Side-chain changes in a minibinder against PilT

The surface that this minibinder covered on the bacterial twitching motility protein PilT was largely helical. One helix presented mostly small and hydrophobic side chains, with charged residues near its start, while neighbouring helices and loops added acidic groups and exposed backbone. Every structure and every effect on binding described here came from a computer model's assessment of the interface, and none was measured.

Target sequence: MRLLLDTQLLIWASDLSPRLSRRAADLIEDPDNDLHFSVASIWETAIKFGLGRPDFHADPRVLRPGLLAAGFREVQVTARHALTVLDLPRLHGDPFDRMLVAQARNEGLVLLTSDRLLDGYPGDIRRV

Starting binder, 85 residues: RKIIVGSFKLKRRPIYYIFYFSDEDRLVIIAIREPDPKKKGGKPGQHELVVFKDDKMYVFEIENPKEYSVEELAEIGLKLLKEAQ

Predicted structure:
């Protein structure tokens, strides 16, 4: 499968967090799956890291090269992806999640997420 | 130089070390990857020293990476990159 991980799953996977489900770990470890991350997730991580929260330790300058070295493919943000957001139902206001949904639809990716709020969006979205 | 050390813990192709530093005011990141268990063609895989500089990824084979300090791995990575350019 061609998988796009949401931002939270990327962070949990990079640290082997106990919050990463066994199902998510099994999908990530399966060599037949092609793993992807979005530049939108790098941007979201950069915003959160830059806020200086004492409980947020994911440095995007480490996360991105770690993902690339682990064999993840990087998905760019394009105008077509941004315009596709207009076709999504208005279920919530998180612009990063909405971009990930739009990118997954345009690029034929399965979006993996732990967030049940994404269940209402169109496309192949799998909660893990 | 400021060296920061992290790890990347994915088992699919584990990365021993990720560290980064400034080199001439540019971010340089070095990682050590475990050998590819799916290597075709009958040759055993090697550990790989991965250098990220100027938004490009360069991959080199390295023997016995555990024999080097983080500082030594950084120097080896920069030397290999310079020789390849």
């Amino acid at each position: 499968m061609r998988l796009l991980l949401d931002t939270q799953l990327l962070i949990w996977a990079s640290d082997l967090s106990p919050r990463l489900s066994r199902r998510a770990a099994d999908l990530i470890e399966d060599p037949d799956n092609d793993l992807h991350f979005s530049v939108a997730s790098i941007w979201e991580t950069a915003i959160k890291f830059g806020l200086g929260r004492p409980d947020f330790h994911a440095d995007p300058r480490v996360l991105r090269p770690g993902l690339l070295a682990a064999g993840f493919r990087e998905v760019q943000v394009t105008a077509r992806h941004a315009l596709t957001v207009l076709d999504l139902p208005r279920l919530h206001g998180d612009p990063f999640d909405r971009m990930l949904v739009a990118q997954a639809r345009n690029e034929g990716l399965v979006l993996l997420t732990s967030d049940r709020l994404l269940d209402g969006y169109p496309g192949d979205i799998r909660r893990v | 130089r400021k060296i920061i050390v992290g790890s990347f813990k994915l088992k699919r192709r584990p990365i021993y070390y990720i560290f980064y530093f400034s080199d001439e005011d540019r971010l340089v990141i070095i990682a050590i990857r475990e050998p590819d268990p799916k290597k075709k063609g009958g040759k055993p895989g090697q550990h790989e020293l991965v250098v990220f500089k100027d938004d490009k990824m360069y991959v080199f084979e390295i023997e016995n990476p555990k024999e080097y300090s983080v500082e030594e791995l950084a120097e080896i990575g920069l030397k290999l990159l310079k020789e390849a350019q």

The binder's strands lay against the target helix running from R61 to A70. A binder loop containing F8 to R12 also met that helix and extended to target residues A13 to L16 and E29 to L35. Each variant was made from, and compared with, the best design so far, called the template.

The first variant combined F to I at position 8 with K to D at position 11, and it was predicted to bind worse. In the template, binder F8 rested against target S14, G66, L67 and A70, and K11 lay against target E29. The variant could not be placed reliably. Losing the ring and bringing an acid near E29 were both plausible costs, and neither mutation was kept.

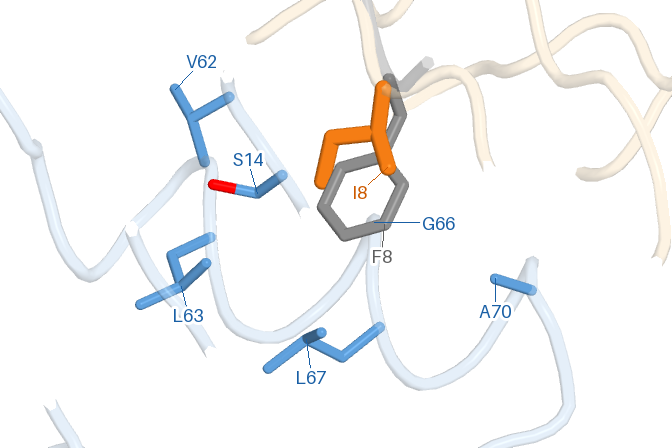
F to I at position 8, with the old side chain gray, the new one orange, and target residues including S14, G66, L67 and A70 blue. Each close-up shows one of several predicted models, with close polar atoms joined by dashes; the text goes by what most predictions agree on, which may be fewer bonds.

Pairing K to V at position 9 with I to F at position 29 made predicted binding far worse. Binder K9 had formed a salt bridge with target D15, and I29 had touched target P65. Valine cannot form that bridge, and phenylalanine may have crowded the proline, but there was no dependable model of the complex to support either idea.

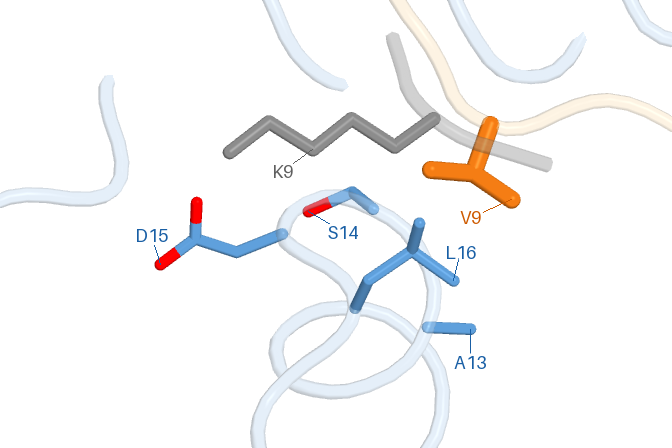
K to V at position 9, overlaid on the template's pose beside target A13, S14, D15 and L16.

I to V at position 29, alone, left predicted binding about the same. The shorter side chain on the second strand still reached target P65. Elsewhere, binder K11 and R12 gained backbone hydrogen bonds to target E29, while Y20 lost its contacts with target D59 and V62. The starting design remained the template.

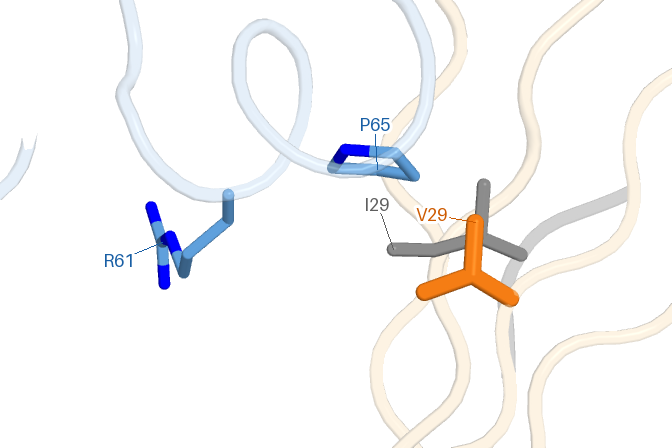
I to V at position 29, with target R61 and P65.

With Y to R at position 20, the design was predicted to bind far better. On the first strand, tyrosine had hydrogen-bonded to target D59 and leaned on V62. Arginine formed a salt bridge with D59 instead, which probably outweighed the cost of sitting near the positive target R61. Binder R12 also gained a hydrogen bond to the backbone of target D30. This variant became the template.

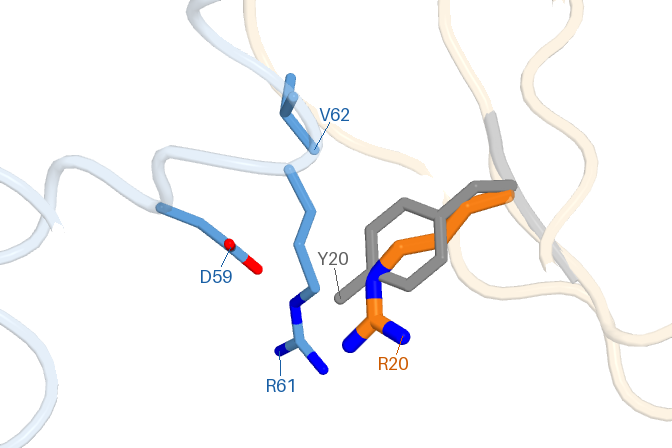
Y to R at position 20, with target D59, R61 and V62.

S to Y at position 22, further along that strand, was predicted to bind worse and was set aside. Neither side chain made a consistent contact with the target, so the contacts did not explain the result.

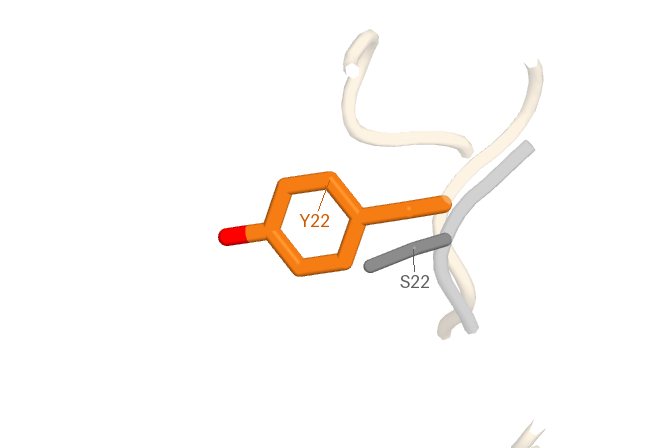
S to Y at position 22, with no target residue near enough to draw.

The next variant joined R to Y at position 20 with S to Y at position 22, and it was predicted to bind better. Giving up the salt bridge, Y20 hydrogen-bonded to target D59 and R61 and lay against R61 and V62. Y22 only grazed R61, and binder I18 gained contact with target P65. This became the template, although it differed from the start only at position 22. Tyrosine there had thus helped beside Y20 and hurt beside R20, perhaps because side chains two apart on a strand share a face and influence each other's placement.

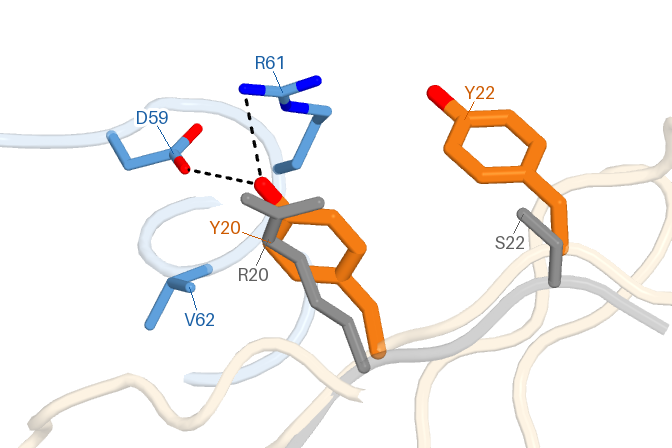
R to Y at position 20 and S to Y at position 22, with target D59, R61 and V62.

Predicted binding was far worse after F to A at position 8 and Y to V at position 20. A8 scarcely reached target S14 and G66 and no longer met L67, while V20 could not hydrogen-bond to target D59 or R61. Binder R12 also lost its bonds to the backbone of target I28 and D30. Either missing ring could have driven the decline, and the template stood.

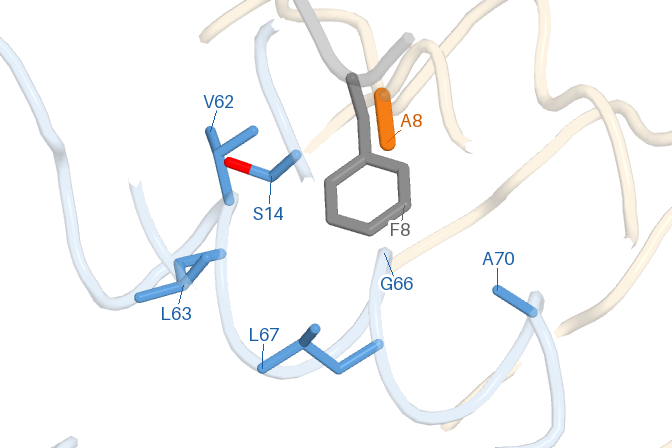
F to A at position 8, with target S14, G66, L67 and A70 among the residues shown.

A variant carrying S to N at position 7 and I to A at position 29 was predicted to bind better. In the loop, S7 had only brushed target V62, whereas N7 hydrogen-bonded to target D15, a natural partner for an amide. A29 still touched target P65. Binder Y22 gained a hydrogen bond to target R61, although K9 and L10 lost contact with target D15 and I28, respectively. Neither mutation was tested alone, and both passed into the new template.

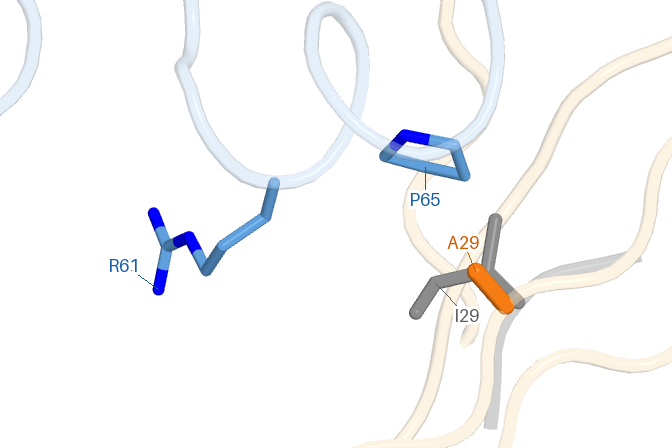
I to A at position 29, with target R61 and P65.

Y to R at position 17 made no appreciable difference to predicted binding and was not kept. Neither residue at this first-strand position engaged the target steadily, which probably explained the tolerance. Binder I15 lost its contact with target A70 at no evident cost.

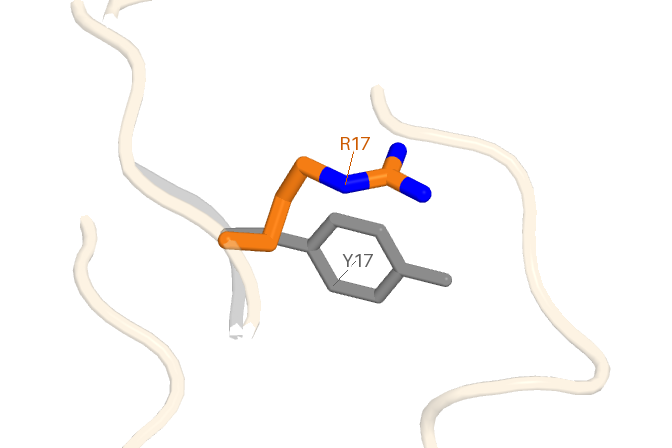
Y to R at position 17, with no target residue within drawing range.

After F to H at position 52, the design was predicted to bind about as well as the template, which was retained. From the third strand, F52 had covered target P65, L68 and A69. The smaller, more polar histidine kept P65 and L68, suggesting that the reach to A69 mattered little.

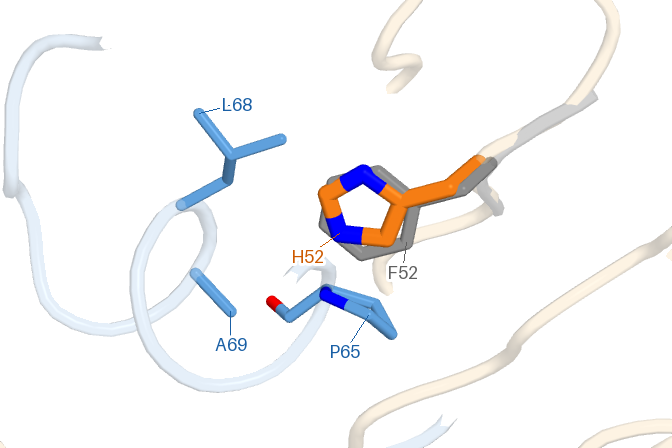
F to H at position 52, with target P65, L68 and A69.

Together, L to Y at position 10 and A to G at position 29 gave far worse predicted binding. Binder L10 had sat against target A13, and A29 against target P65, but the variant's placement was too uncertain to read new contacts. Tyrosine may have been too bulky, while glycine removes the side chain and tends to destabilize strands. Their effects could not be separated.

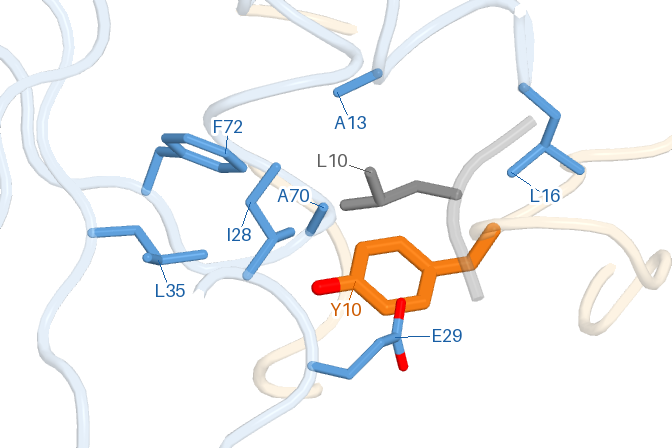
L to Y at position 10, overlaid on the template's pose near target A13, L16, I28 and F72.

F to L at position 8, on its own, was predicted to bind far worse. Leucine kept the contacts with target S14 and G66 but fell short of L67 and A70. The hydrogen bonds from binder N7 to target D15 and from R12 to the backbone of target D30 also disappeared. Hydrophobic character alone was apparently insufficient. A glycine such as G66 leaves a shallow space on a helix, which a broad, flat ring may fill especially well.

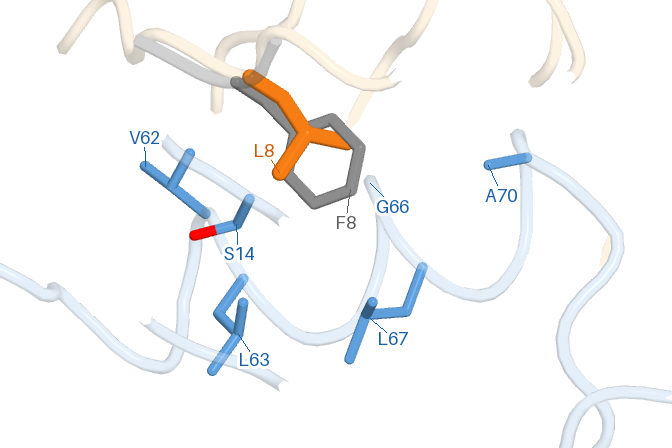
F to L at position 8, with target S14, V62, L63, G66, L67 and A70.

Combining F to Y at position 8 with R to T at position 33 also made predicted binding far worse. No trustworthy arrangement of the complex emerged. Tyrosine would have added a hydroxyl to the largely nonpolar site of F8, and threonine was probably too short to replace the hydrogen bond from R33, on the second strand, to the backbone of target A69. Either could have been responsible.

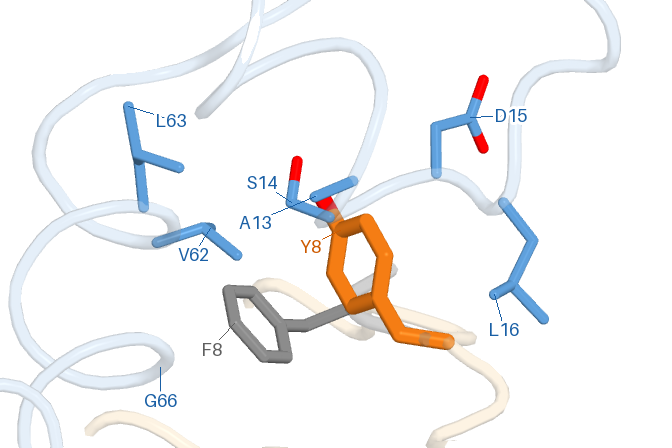
F to Y at position 8, overlaid on the template's pose near target S14, V62, L63 and G66.

The variant with K to Y at position 9 was predicted to bind far worse. Like lysine, tyrosine touched target L16 and kept a hydrogen bond between its backbone and that of target S14, so the local contacts gave no explanation. The losses lay elsewhere, between binder N7 and target D15, F8 and target A70, and Y22 and target R61. The ring may have shifted the loop, or the positive charge near D15 may have been missed.

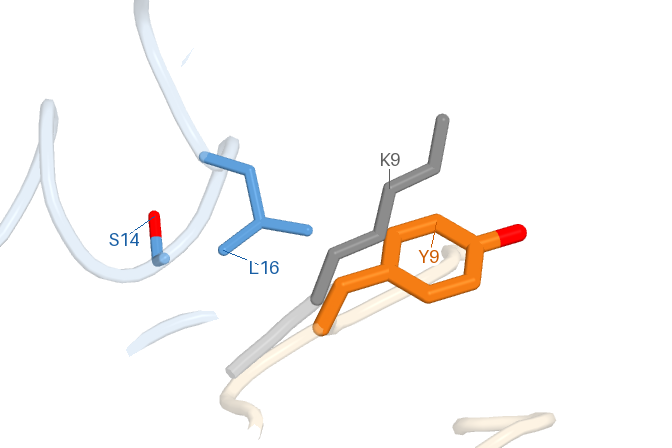
K to Y at position 9, with target S14 and L16.

For F to V at position 8 with Y to D at position 20, the prediction was again far worse binding. Valine, like leucine, reached target S14 and G66 but missed L67 and A70. D20 still touched target R61 but lost the tyrosine's hydrogen bonds, and its charge may have been repelled by target D59. Binder N7 and Y22 lost their hydrogen bonds too. The template stayed as it was.

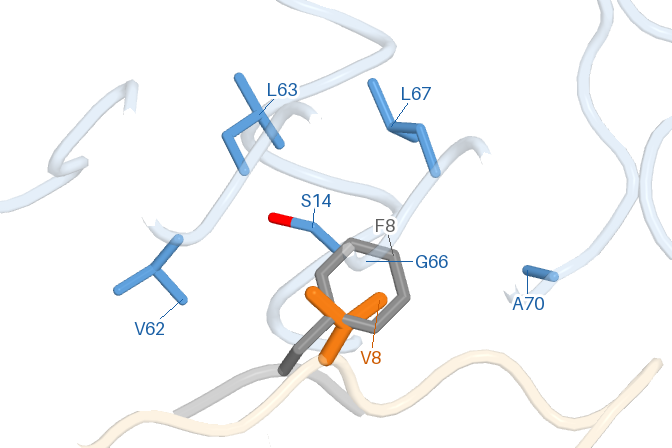
F to V at position 8, with target residues including S14, G66, L67 and A70.

L to M at position 10 and M to I at position 57 left predicted binding essentially unchanged. M10 kept the contact with target A13 and added F72. On the fourth strand, I57 settled against target L68, which methionine had only skimmed. These hydrophobic exchanges added contact without a clear benefit and were not carried forward.

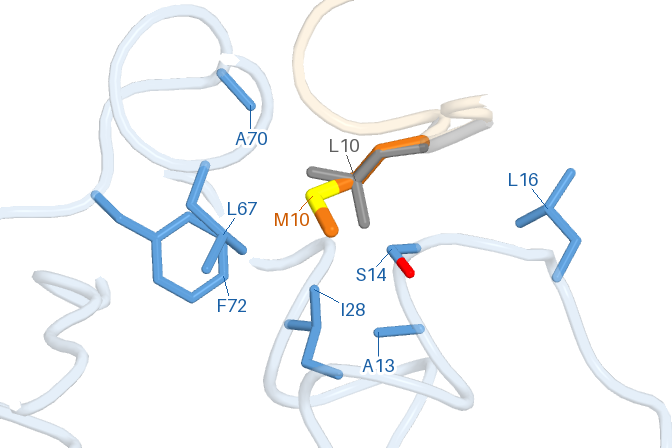
L to M at position 10, with target residues including A13, I28 and F72.

With F to I at position 52, predicted binding stayed level with the template, so F52 was kept. Isoleucine, like histidine, held target P65 and L68 and gave up A69. This position did not appear to need an aromatic ring.

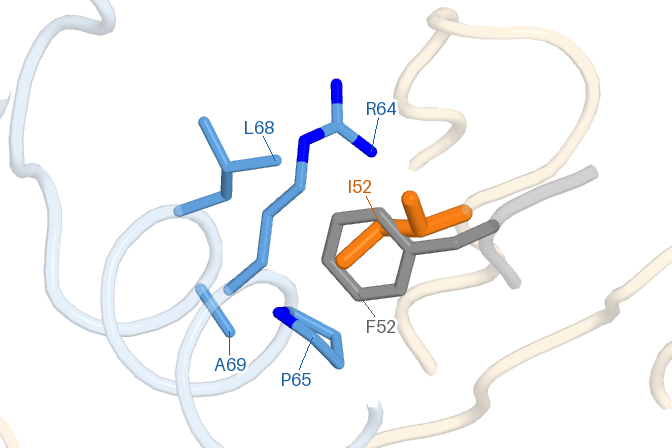
F to I at position 52, with target R64, P65, L68 and A69.

N to E at position 7 with R to W at position 13 was predicted to bind far worse. Binder N7 had hydrogen-bonded to target D15, and R13, in the same loop, had rested on target A70. The variant had no reliable modelled position. Repulsion between glutamate and D15 was a reasonable explanation, but the bulky tryptophan could also have disturbed the loop.

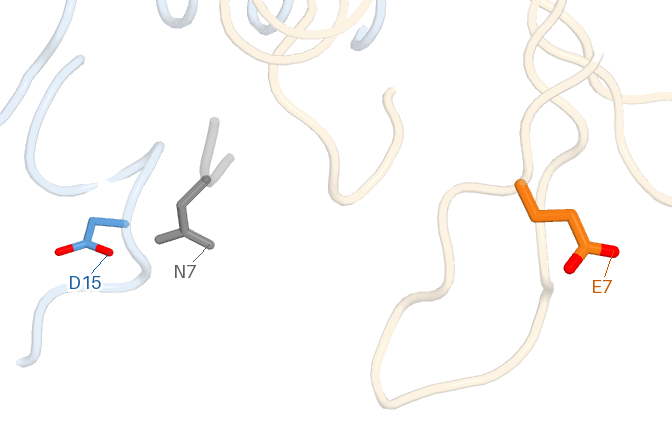
N to E at position 7, overlaid on the template's pose beside target D15.

The best design of the series carried S to N at position 7, S to Y at position 22 and I to A at position 29, with the starting tyrosine at position 20. Its interface was modelled with confidence, and it was predicted to bind far better than the start.

Final binder: RKIIVGNFKLKRRPIYYIFYFYDEDRLVAIAIREPDPKKKGGKPGQHELVVFKDDKMYVFEIENPKEYSVEELAEIGLKLLKEAQ

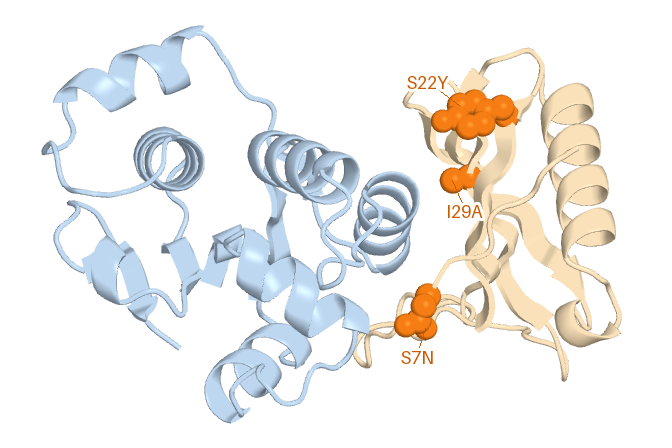
The whole final complex, with the target pale blue, the binder pale orange, and side chains that differ from the start as orange spheres.

In the binder's loop, the predictions most clearly favored phenylalanine at position 8, spanning target S14, G66, L67 and A70. Every variant that replaced it fared worse, although only leucine was tested alone. They also favored lysine over tyrosine at position 9, and accepted leucine or methionine at position 10. Asparagine at position 7, donating a hydrogen bond to target D15, belonged to a favorable pair of mutations. Binder R12 and R33 hydrogen-bonded to the target backbone, and D55 paired with target R64, but their individual contributions were not tested.

On the strands, the predictions favored side chains able to make polar contacts with target D59 and R61. Tyrosines at both 20 and 22 did best, while arginine at 20 did well with serine at 22. Alanine or valine was enough at position 29 against target P65, and position 52 tolerated phenylalanine, histidine or isoleucine over P65 and L68. The choices to avoid, by these predictions, were a smaller residue at 8, tyrosine at 9, and R20 combined with Y22. With less certainty, because they appeared only alongside other mutations, the same went for phenylalanine or glycine at 29 and for acidic residues at 7, 11 or 20, near the target's own D15, E29 and D59.